# Side-chain changes in a minibinder against UPF0342 protein HMPREF3187_01241

The target was UPF0342 protein HMPREF3187_01241, from Lactobacillales.

Target sequence: MVNIYDTINELERNVRDLEAYNDLNQAMDAVLKNEEARQIYIEFRNYQLALQSKMMVGQEPSEDDMKKAQEMQESLGENELLSDLMKKEQALNKYVEDVNQAIMRPIREIYNKANQKMDVKED

Starting binder sequence: SGKTRAELEAEYAQYEAYLAMLQRDAPRMDAKYRRRGSSEKELKQLAIYYGFQIHYAYTKMIEIQAELA

Backbone model:
């Protein structure tokens, strides 16, 4: 009998031991301790929240929204601590995506097989 | 936070739906802008805009899962 929760608990322990996890943790600590980086990070999170409100009601991005997105990306990239944080997030996200694909692949195979047998096209 | 488990689960489902919407809409919006003749600069800005929100949705889901643990 398979106990998937034992596997999930072992995965959590292994994630905590990843270099990418420890790197991200250190990069976040550095951002939060630096006043300038911390304020840019807060501004970024507030911008993301404001965009969510618009997108949830189906509004297209305004020209100003898109211009500000590029300006925000430049601000994040020009600050060494925030640039490092974003790189460390991407490194850890690669592991997270690999785990997600490992979970989803067998599930997708079930539905792909069913769709082929029913000759159904999905949007 | 003072949120109940039920409130956190509902919020997680909201961000799951938001992430799915973003992943569905990003290529549609890119195609729409290309049909309008948008510049490469505008297309890059649009990609950044959607990328920020995909990142945000994912981060919120992680934060909520951490609170549920």
């Amino acid at each position: 009998m398979v106990n998937i929760y034992d596997t999930i608990n072992e995965l959590e322990r292994n994630v905590r031991d990843l270099e990418a996890y420890n790197d991200l943790n250190q990069a976040m600590d550095a951002v939060l301790k630096n006043e300038e980086a911390r304020q840019i990070y807060i501004e970024f999170r507030n911008y993301q929240l404001a965009l969510q409100s618009k997108m949830m009601v189906g509004q297209e991005p305004s020209e100003d929204d898109m211009k500000k997105a590029q300006e925000m990306q430049e601000s994040l990239g020009e600050n060494e601590l925030l640039s490092d944080l974003m790189k460390k997030e991407q490194a850890l996200n690669k592991y997270v995506e690999d785990v997600n694909q490992a979970i989803m692949r067998p599930i997708r195979e079930i539905y792909n097989k069913a769709n082929q047998k029913m000759d159904v096209k999905e949007d | 936070s003072g949120k109940t488990r039920a409130e956190l689960e509902a919020e997680y489902a909201q961000y799951e739906a938001y992430l799915a919407m973003l992943q569905r809409d990003a290529p549609r919006m890119d195609a729409k802008y290309r049909r309008r003749g948008s510049s490469e600069k505008e297309l890059k800005q649009l990609a950044i805009y959607y990328g920020f929100q995909i990142h945000y949705a994912y981060t919120k889901m992680i934060e909520i899962q951490a609170e549920l643990a």

All structures and effects on binding described here were computed, and none has been tested by experiment.

## The central helical contact and its margins

Round 1 made the change Tyr56→Phe in the binder's second helix, and predicted affinity stayed level with the starting design, which remained the baseline (the best design so far). Both rings lay against target Gln48, Leu49 and Gln52, suggesting that the tyrosine hydroxyl contributed little. Binder Lys60 also came close to the similarly charged target Arg45.

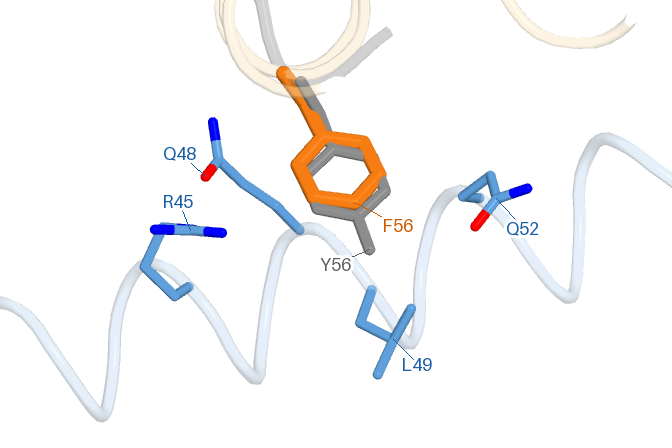
Tyr56→Phe beside target Arg45, Gln48, Leu49 and Gln52, with the old side chain in gray, the new one in orange and target residues in blue. In every panel, a dashed line is a polar contact in that particular model; the text goes by what most predictions agree on, which may be fewer bonds.

In round 2, Ile48→His, also in the second helix, scored about the same as the baseline and was not kept. Isoleucine had touched target Ala69, Gln70 and Gln73, whereas histidine retained only Gln73. Shifts elsewhere, including a new contact between binder Tyr58 and target Asn93, may have offset the smaller footprint.

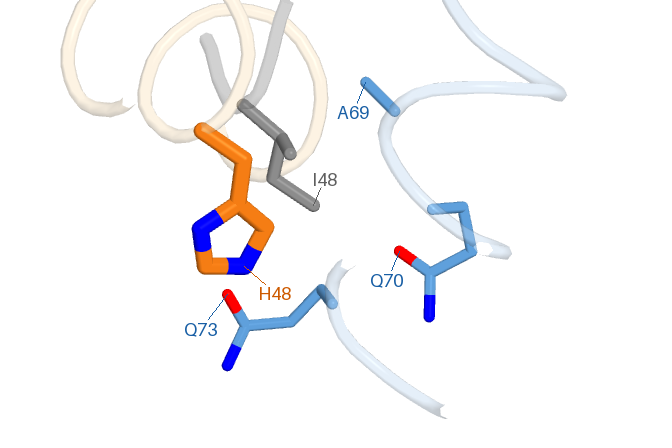
Ile48→His beside target Ala69, Gln70 and Gln73.

Round 3 introduced Arg36→Met in the first helix, leaving predicted affinity essentially unchanged and the baseline in place. Neither side chain made steady contact with the target, which probably explains why the positive charge was dispensable.

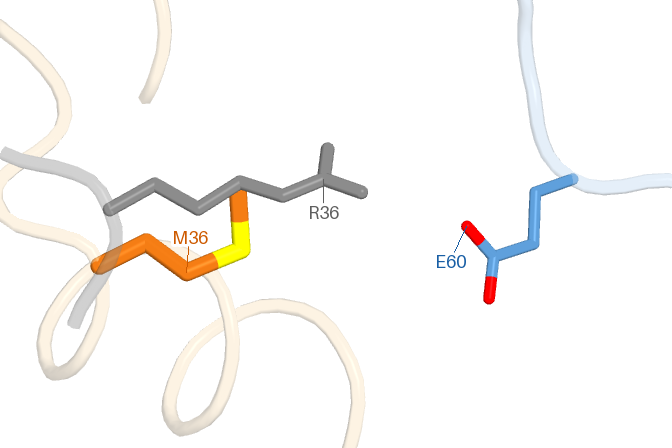
Arg36→Met, shown with target Glu60.

Round 4 combined Met21→Tyr/Ile48→His/Phe52→Leu/Tyr56→Trp, and predicted affinity fell. Binder Phe52 had occupied a largely hydrophobic pocket formed by target Phe44, Tyr47, Ala69, Met72, Gln73 and Leu76. The smaller leucine reached only Ala69 among these, although the backbone hydrogen bond to target Gln48 survived. Binder Tyr21 merely grazed target Met55, where methionine had made firmer contact. New hydrogen bonds from binder His48 to target Gln73 and from binder Trp56 to target Gln52 did not rescue the variant, which was dropped. An underfilled pocket is a plausible cause, but the leucine was never tested alone.

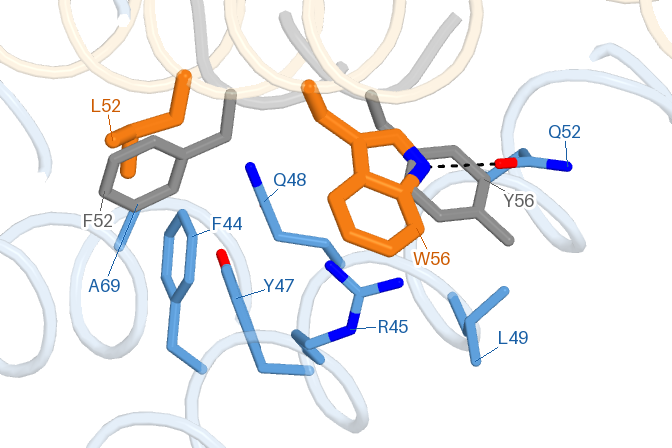
Phe52→Leu/Tyr56→Trp among target Phe44, Arg45, Tyr47, Gln48, Leu49, Gln52 and Ala69.

With Ile48→Met in round 5, the design scored below the baseline and was set aside. Methionine met target Ala69, Gln70 and Gln73 just as isoleucine had, so the contacts did not explain the decline.

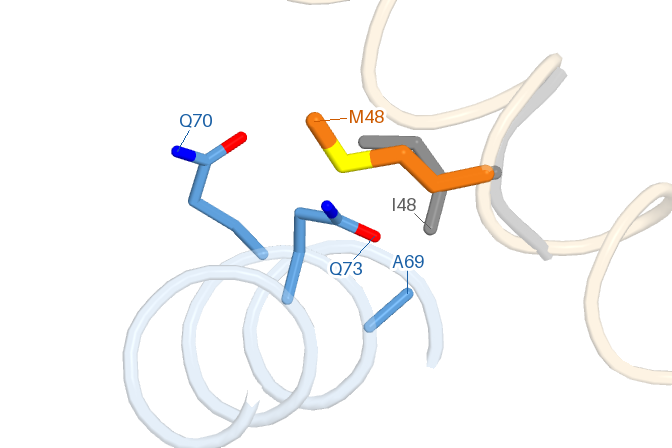
Ile48→Met beside target Ala69, Gln70 and Gln73.

Round 6 tested Gln53→Ile in the middle of the second helix, and predicted affinity held steady. Isoleucine gave up the contact with target Gln48, including a hydrogen bond to its backbone, but stayed against target Leu51 and Met55, both natural partners for a nonpolar side chain. Target Arg45 gained a contact with binder Tyr56 and a hydrogen bond with binder Thr59, perhaps balancing the loss. The baseline kept its glutamine.

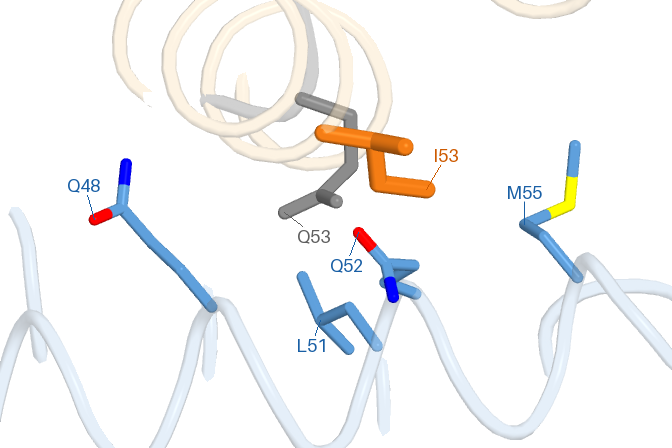
Gln53→Ile with target Gln48, Leu51, Gln52 and Met55.

## The target's Glu60 loop and the adjoining helices

In round 7, Arg36→Lys scored on a par with the baseline and was not adopted. Lysine preserved the charge and, like arginine and methionine, found no lasting partner on the target. Binder position 36 thus appeared to lie outside the working interface.

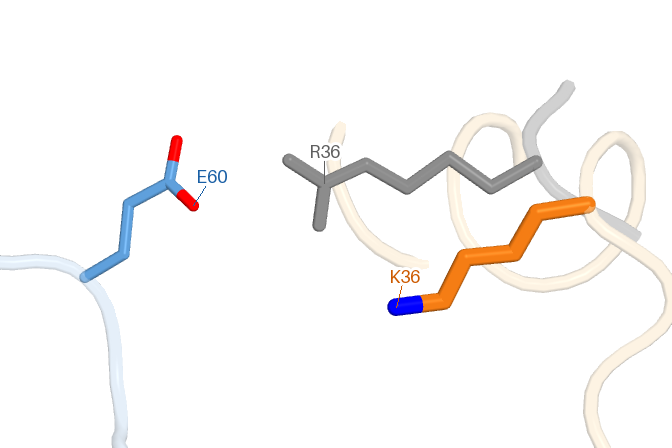
Arg36→Lys, shown with target Glu60.

Round 8 paired Gln45→Trp/Tyr58→Val, at opposite ends of the second helix's binding face, and predicted affinity dropped. Tryptophan preserved the contact with target Met66 and the hydrogen bond to target Gln70, and also reached target Lys67. Valine settled against target Asn93, which tyrosine had only brushed. These added contacts offered no clear reason for the loss, and neither change was retained.

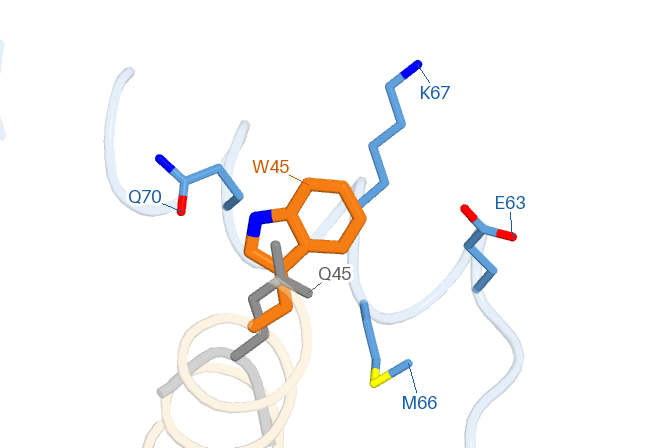
Gln45→Trp beside target Glu63, Met66, Lys67 and Gln70.

The round 9 variant, Tyr33→Trp/Phe52→Trp, scored below the baseline and was discarded. In the first helix, binder Trp33 stayed on target Met66 and added a hydrogen bond to target Glu60. Binder Trp52 reached target Met86 but lost Tyr47, Ala69 and Met72, while binder His55 lost its hydrogen bond to target Gln48. The larger indole may have fitted the pocket less well than a phenyl ring, although the two changes were not separated.

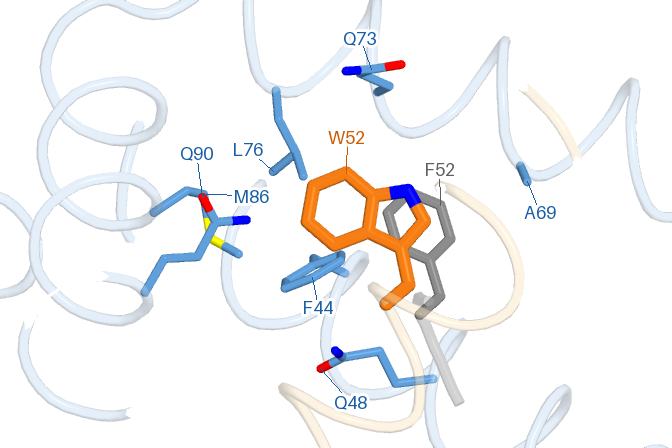
Phe52→Trp among target Phe44, Gln48, Ala69, Gln73, Leu76, Met86 and Gln90.

Round 10 altered both helices with Met29→His/Leu46→Met, which lowered predicted affinity and left the baseline standing. Binder His29 touched Pro61 as well as Glu60 in the target loop, and binder Met46 rested on target Met66 as leucine had. Farther away, binder Gln53 lost target Met55 and binder His55 moved from target Phe44 to Met86. The cost may have been indirect, but the local contacts did not reveal it.

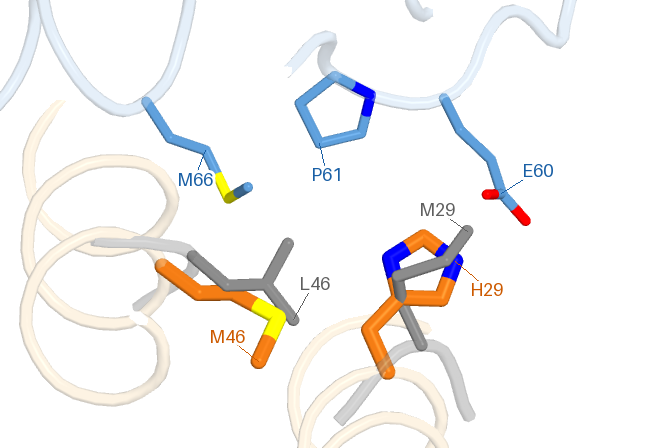
Met29→His/Leu46→Met with target Glu60, Pro61 and Met66.

## The binding face of the second helix

Round 11 brought together Lys41→Gly/Phe52→Ile/His55→Arg/Tyr58→Ile, with no appreciable effect on predicted affinity. Binder Ile52 held on to target Phe44, Tyr47 and Ala69 but no longer reached Met72, Gln73 or Leu76. Where binder His55 had hydrogen-bonded to target Glu89, arginine formed a salt bridge, and it also bonded to the backbone of target Met86. Binder positions 41 and 58 had little or no contact before or after. The new charge pair may have compensated for poorer filling of the pocket. None of these changes was carried forward.

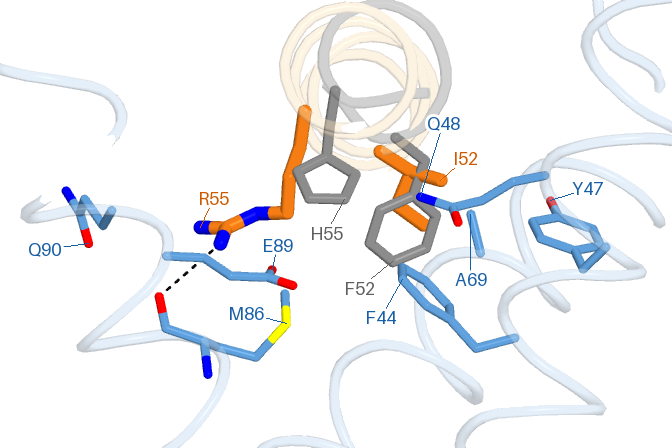
Phe52→Ile/His55→Arg among target Phe44, Tyr47, Gln48, Ala69, Met86, Glu89 and Gln90.

In round 12, Tyr33→Phe/His55→Asp/Tyr56→Lys/Glu63→Asp scored below the baseline and was rejected. Binder Phe33 still met target Met66, but the other changes each gave something up. Binder Asp55 lacked the histidine's hydrogen bonds to target Gln48 and Glu89, consistent with a carboxylate being a poor partner for glutamate. Binder Lys56 lost target Leu49, and the shorter Asp63 no longer formed a salt bridge with target Arg45. Any of these losses could have contributed.

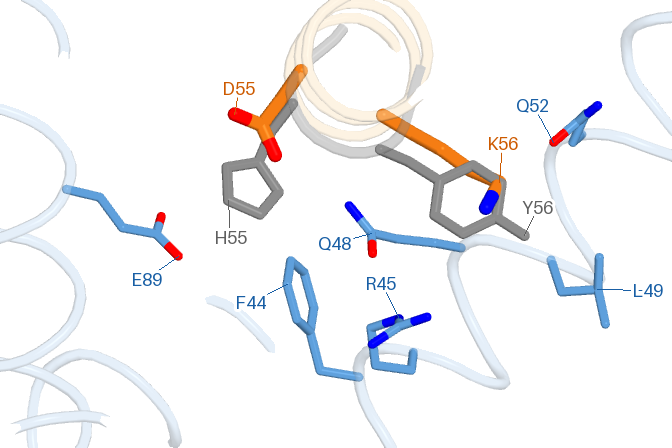
His55→Asp/Tyr56→Lys with target Phe44, Arg45, Gln48, Leu49, Gln52 and Glu89.

Round 13 applied Gln45→Met/Tyr49→Phe/Tyr56→Asn/Thr59→Asp, and predicted affinity fell steeply, so the baseline stayed. The variant could not be placed reliably on the target, leaving its contacts unknown. In the baseline, binder Gln45 had hydrogen-bonded to target Gln70, binder Tyr49 had covered target Leu51, Met55, Pro61 and Asp65, and binder Thr59 had just reached target Arg45. Removing that hydrogen-bonding amide together with the ring at binder position 56 may have weakened separate parts of the interface at once, but no single change could be blamed.

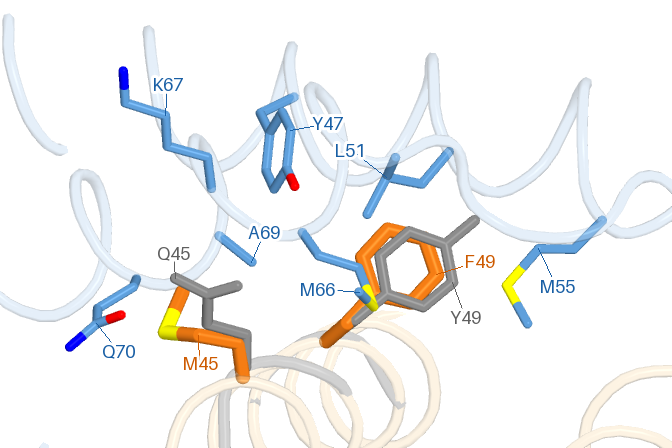
Gln45→Met/Tyr49→Phe, with the variant laid onto the baseline's pose, beside target Tyr47, Leu51, Met55, Met66, Lys67, Ala69 and Gln70.

Round 14 made the single change Tyr58→Lys, and predicted affinity rose. Tyrosine had only skimmed target Asn93 and Val96, whereas lysine formed a salt bridge with target Glu97. A long, positively charged side chain probably suited this acidic edge, offering a pairing that the earlier valine and isoleucine could not. Binder Ile62 also gained contact with target Val96, while binder His55 shifted from target Phe44 to Met86 and lost its hydrogen bond to target Gln48. This variant became the baseline.

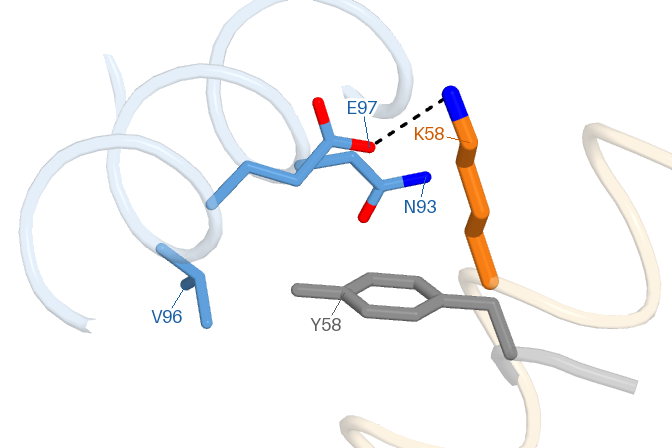
Tyr58→Lys beside target Asn93, Val96 and Glu97.

## The surface around target Met55 and Ala69

In round 15, Tyr18→Arg/Ile48→Val scored above the Lys58 baseline and replaced it. In the first helix, binder Arg18 kept target Gln52 but gave up the tyrosine's contacts with Met55 and Met56. Neighboring contacts shifted too: binder Met21 and Leu22 left target Met55, with Met21 moving to target Val57, and binder Asp25 hydrogen-bonded to the backbone of target Gly58. Binder Val48 retained target Ala69 and Gln73 while losing Gln70. Either the compact valine or the rearranged first-helix contacts could have produced the gain.

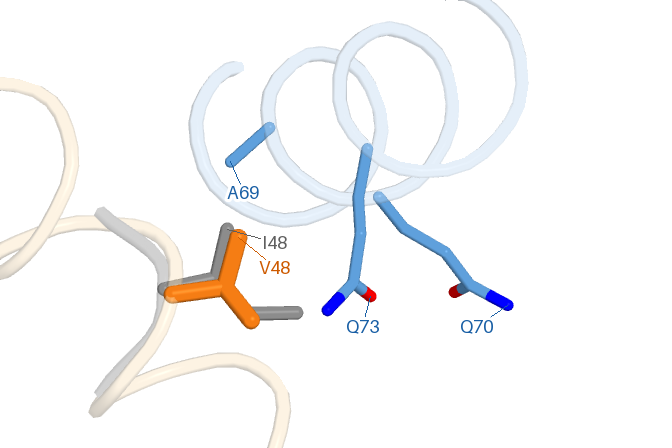
Ile48→Val beside target Ala69, Gln70 and Gln73.

Round 16 introduced Arg18→Tyr/Tyr49→Leu/Tyr56→Phe/Lys60→Met; predicted affinity rose, and all four changes were kept. The restored binder Tyr18 again covered target Met55 and Met56. Binder Leu49 preserved the tyrosine's contacts with target Leu51, Pro61, Asp65, Met66 and Ala69 and added Met55, suggesting that an aliphatic side chain suited this mostly nonpolar hollow. Binder Phe56 lay against target Gln48, Leu49 and Gln52, whereas the baseline's tyrosine had faced Phe44, Arg45 and Gln48. Binder Met60 made only glancing contact with target Arg45, but removed a positive charge that had approached it in several earlier variants. Tyr56→Phe alone had been neutral in the starting design, and the gain here could not be assigned to any one change.

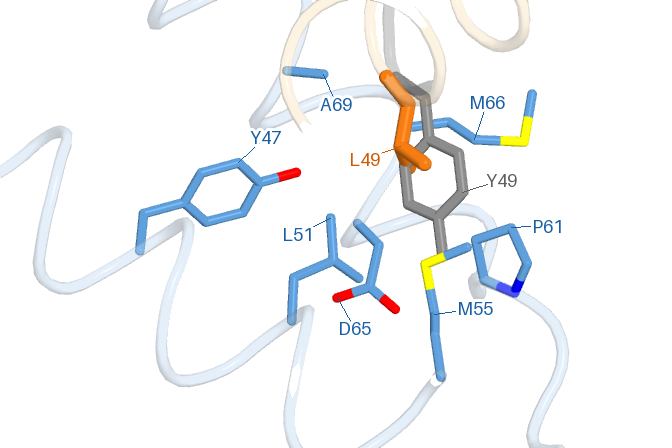
Tyr49→Leu among target Tyr47, Leu51, Met55, Pro61, Asp65, Met66 and Ala69.

## The interface as a whole

The round 16 design was the best overall and scored far above the start, with a confidently modeled interface. Its net changes were Ile48→Val/Tyr49→Leu/Tyr56→Phe/Tyr58→Lys/Lys60→Met.

Final binder sequence: SGKTRAELEAEYAQYEAYLAMLQRDAPRMDAKYRRRGSSEKELKQLAVLYGFQIHFAKTMMIEIQAELA

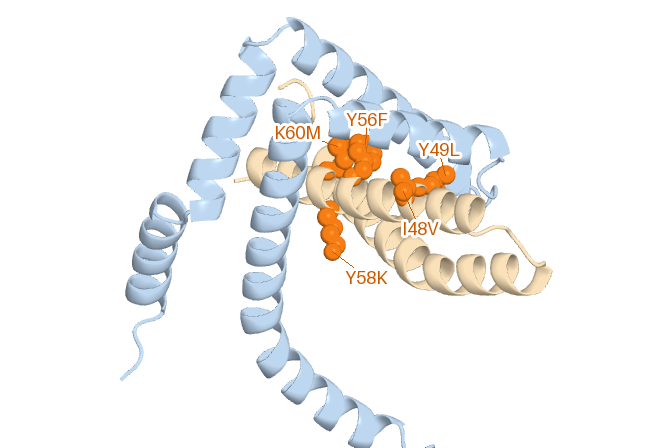
The whole final complex, with the target in pale blue, the binder in pale orange and side chains that differ from the start as orange spheres.

The predictions favored a nonpolar center on the binder's second helix: Phe52 in the pocket lined by target Phe44, Met72 and Leu76, leucine at 49 against target Leu51, Met55 and Met66, a compact valine at 48, and phenylalanine or tyrosine at 56. From the first helix, binder Tyr15 and Tyr18 together covered target Gln52, Met55 and Met56. Around this center, the favored design matched the target's charges. The clearest evidence was for binder Lys58 opposite target Glu97, accompanied by binder Glu63 opposite target Arg45, binder Lys32 opposite target Glu60, and a hydrogen-bond donor at binder position 55 facing target Glu89.

The predictions disfavored methionine at binder position 48. Leucine or tryptophan at 52, aspartate at 55 or 63, tryptophan, lysine or asparagine at 56, and replacements for binder Gln45 appeared only in lower-scoring combinations, so the case for avoiding them was less direct. Extra bulk did not reliably raise predicted affinity, even when it added contacts.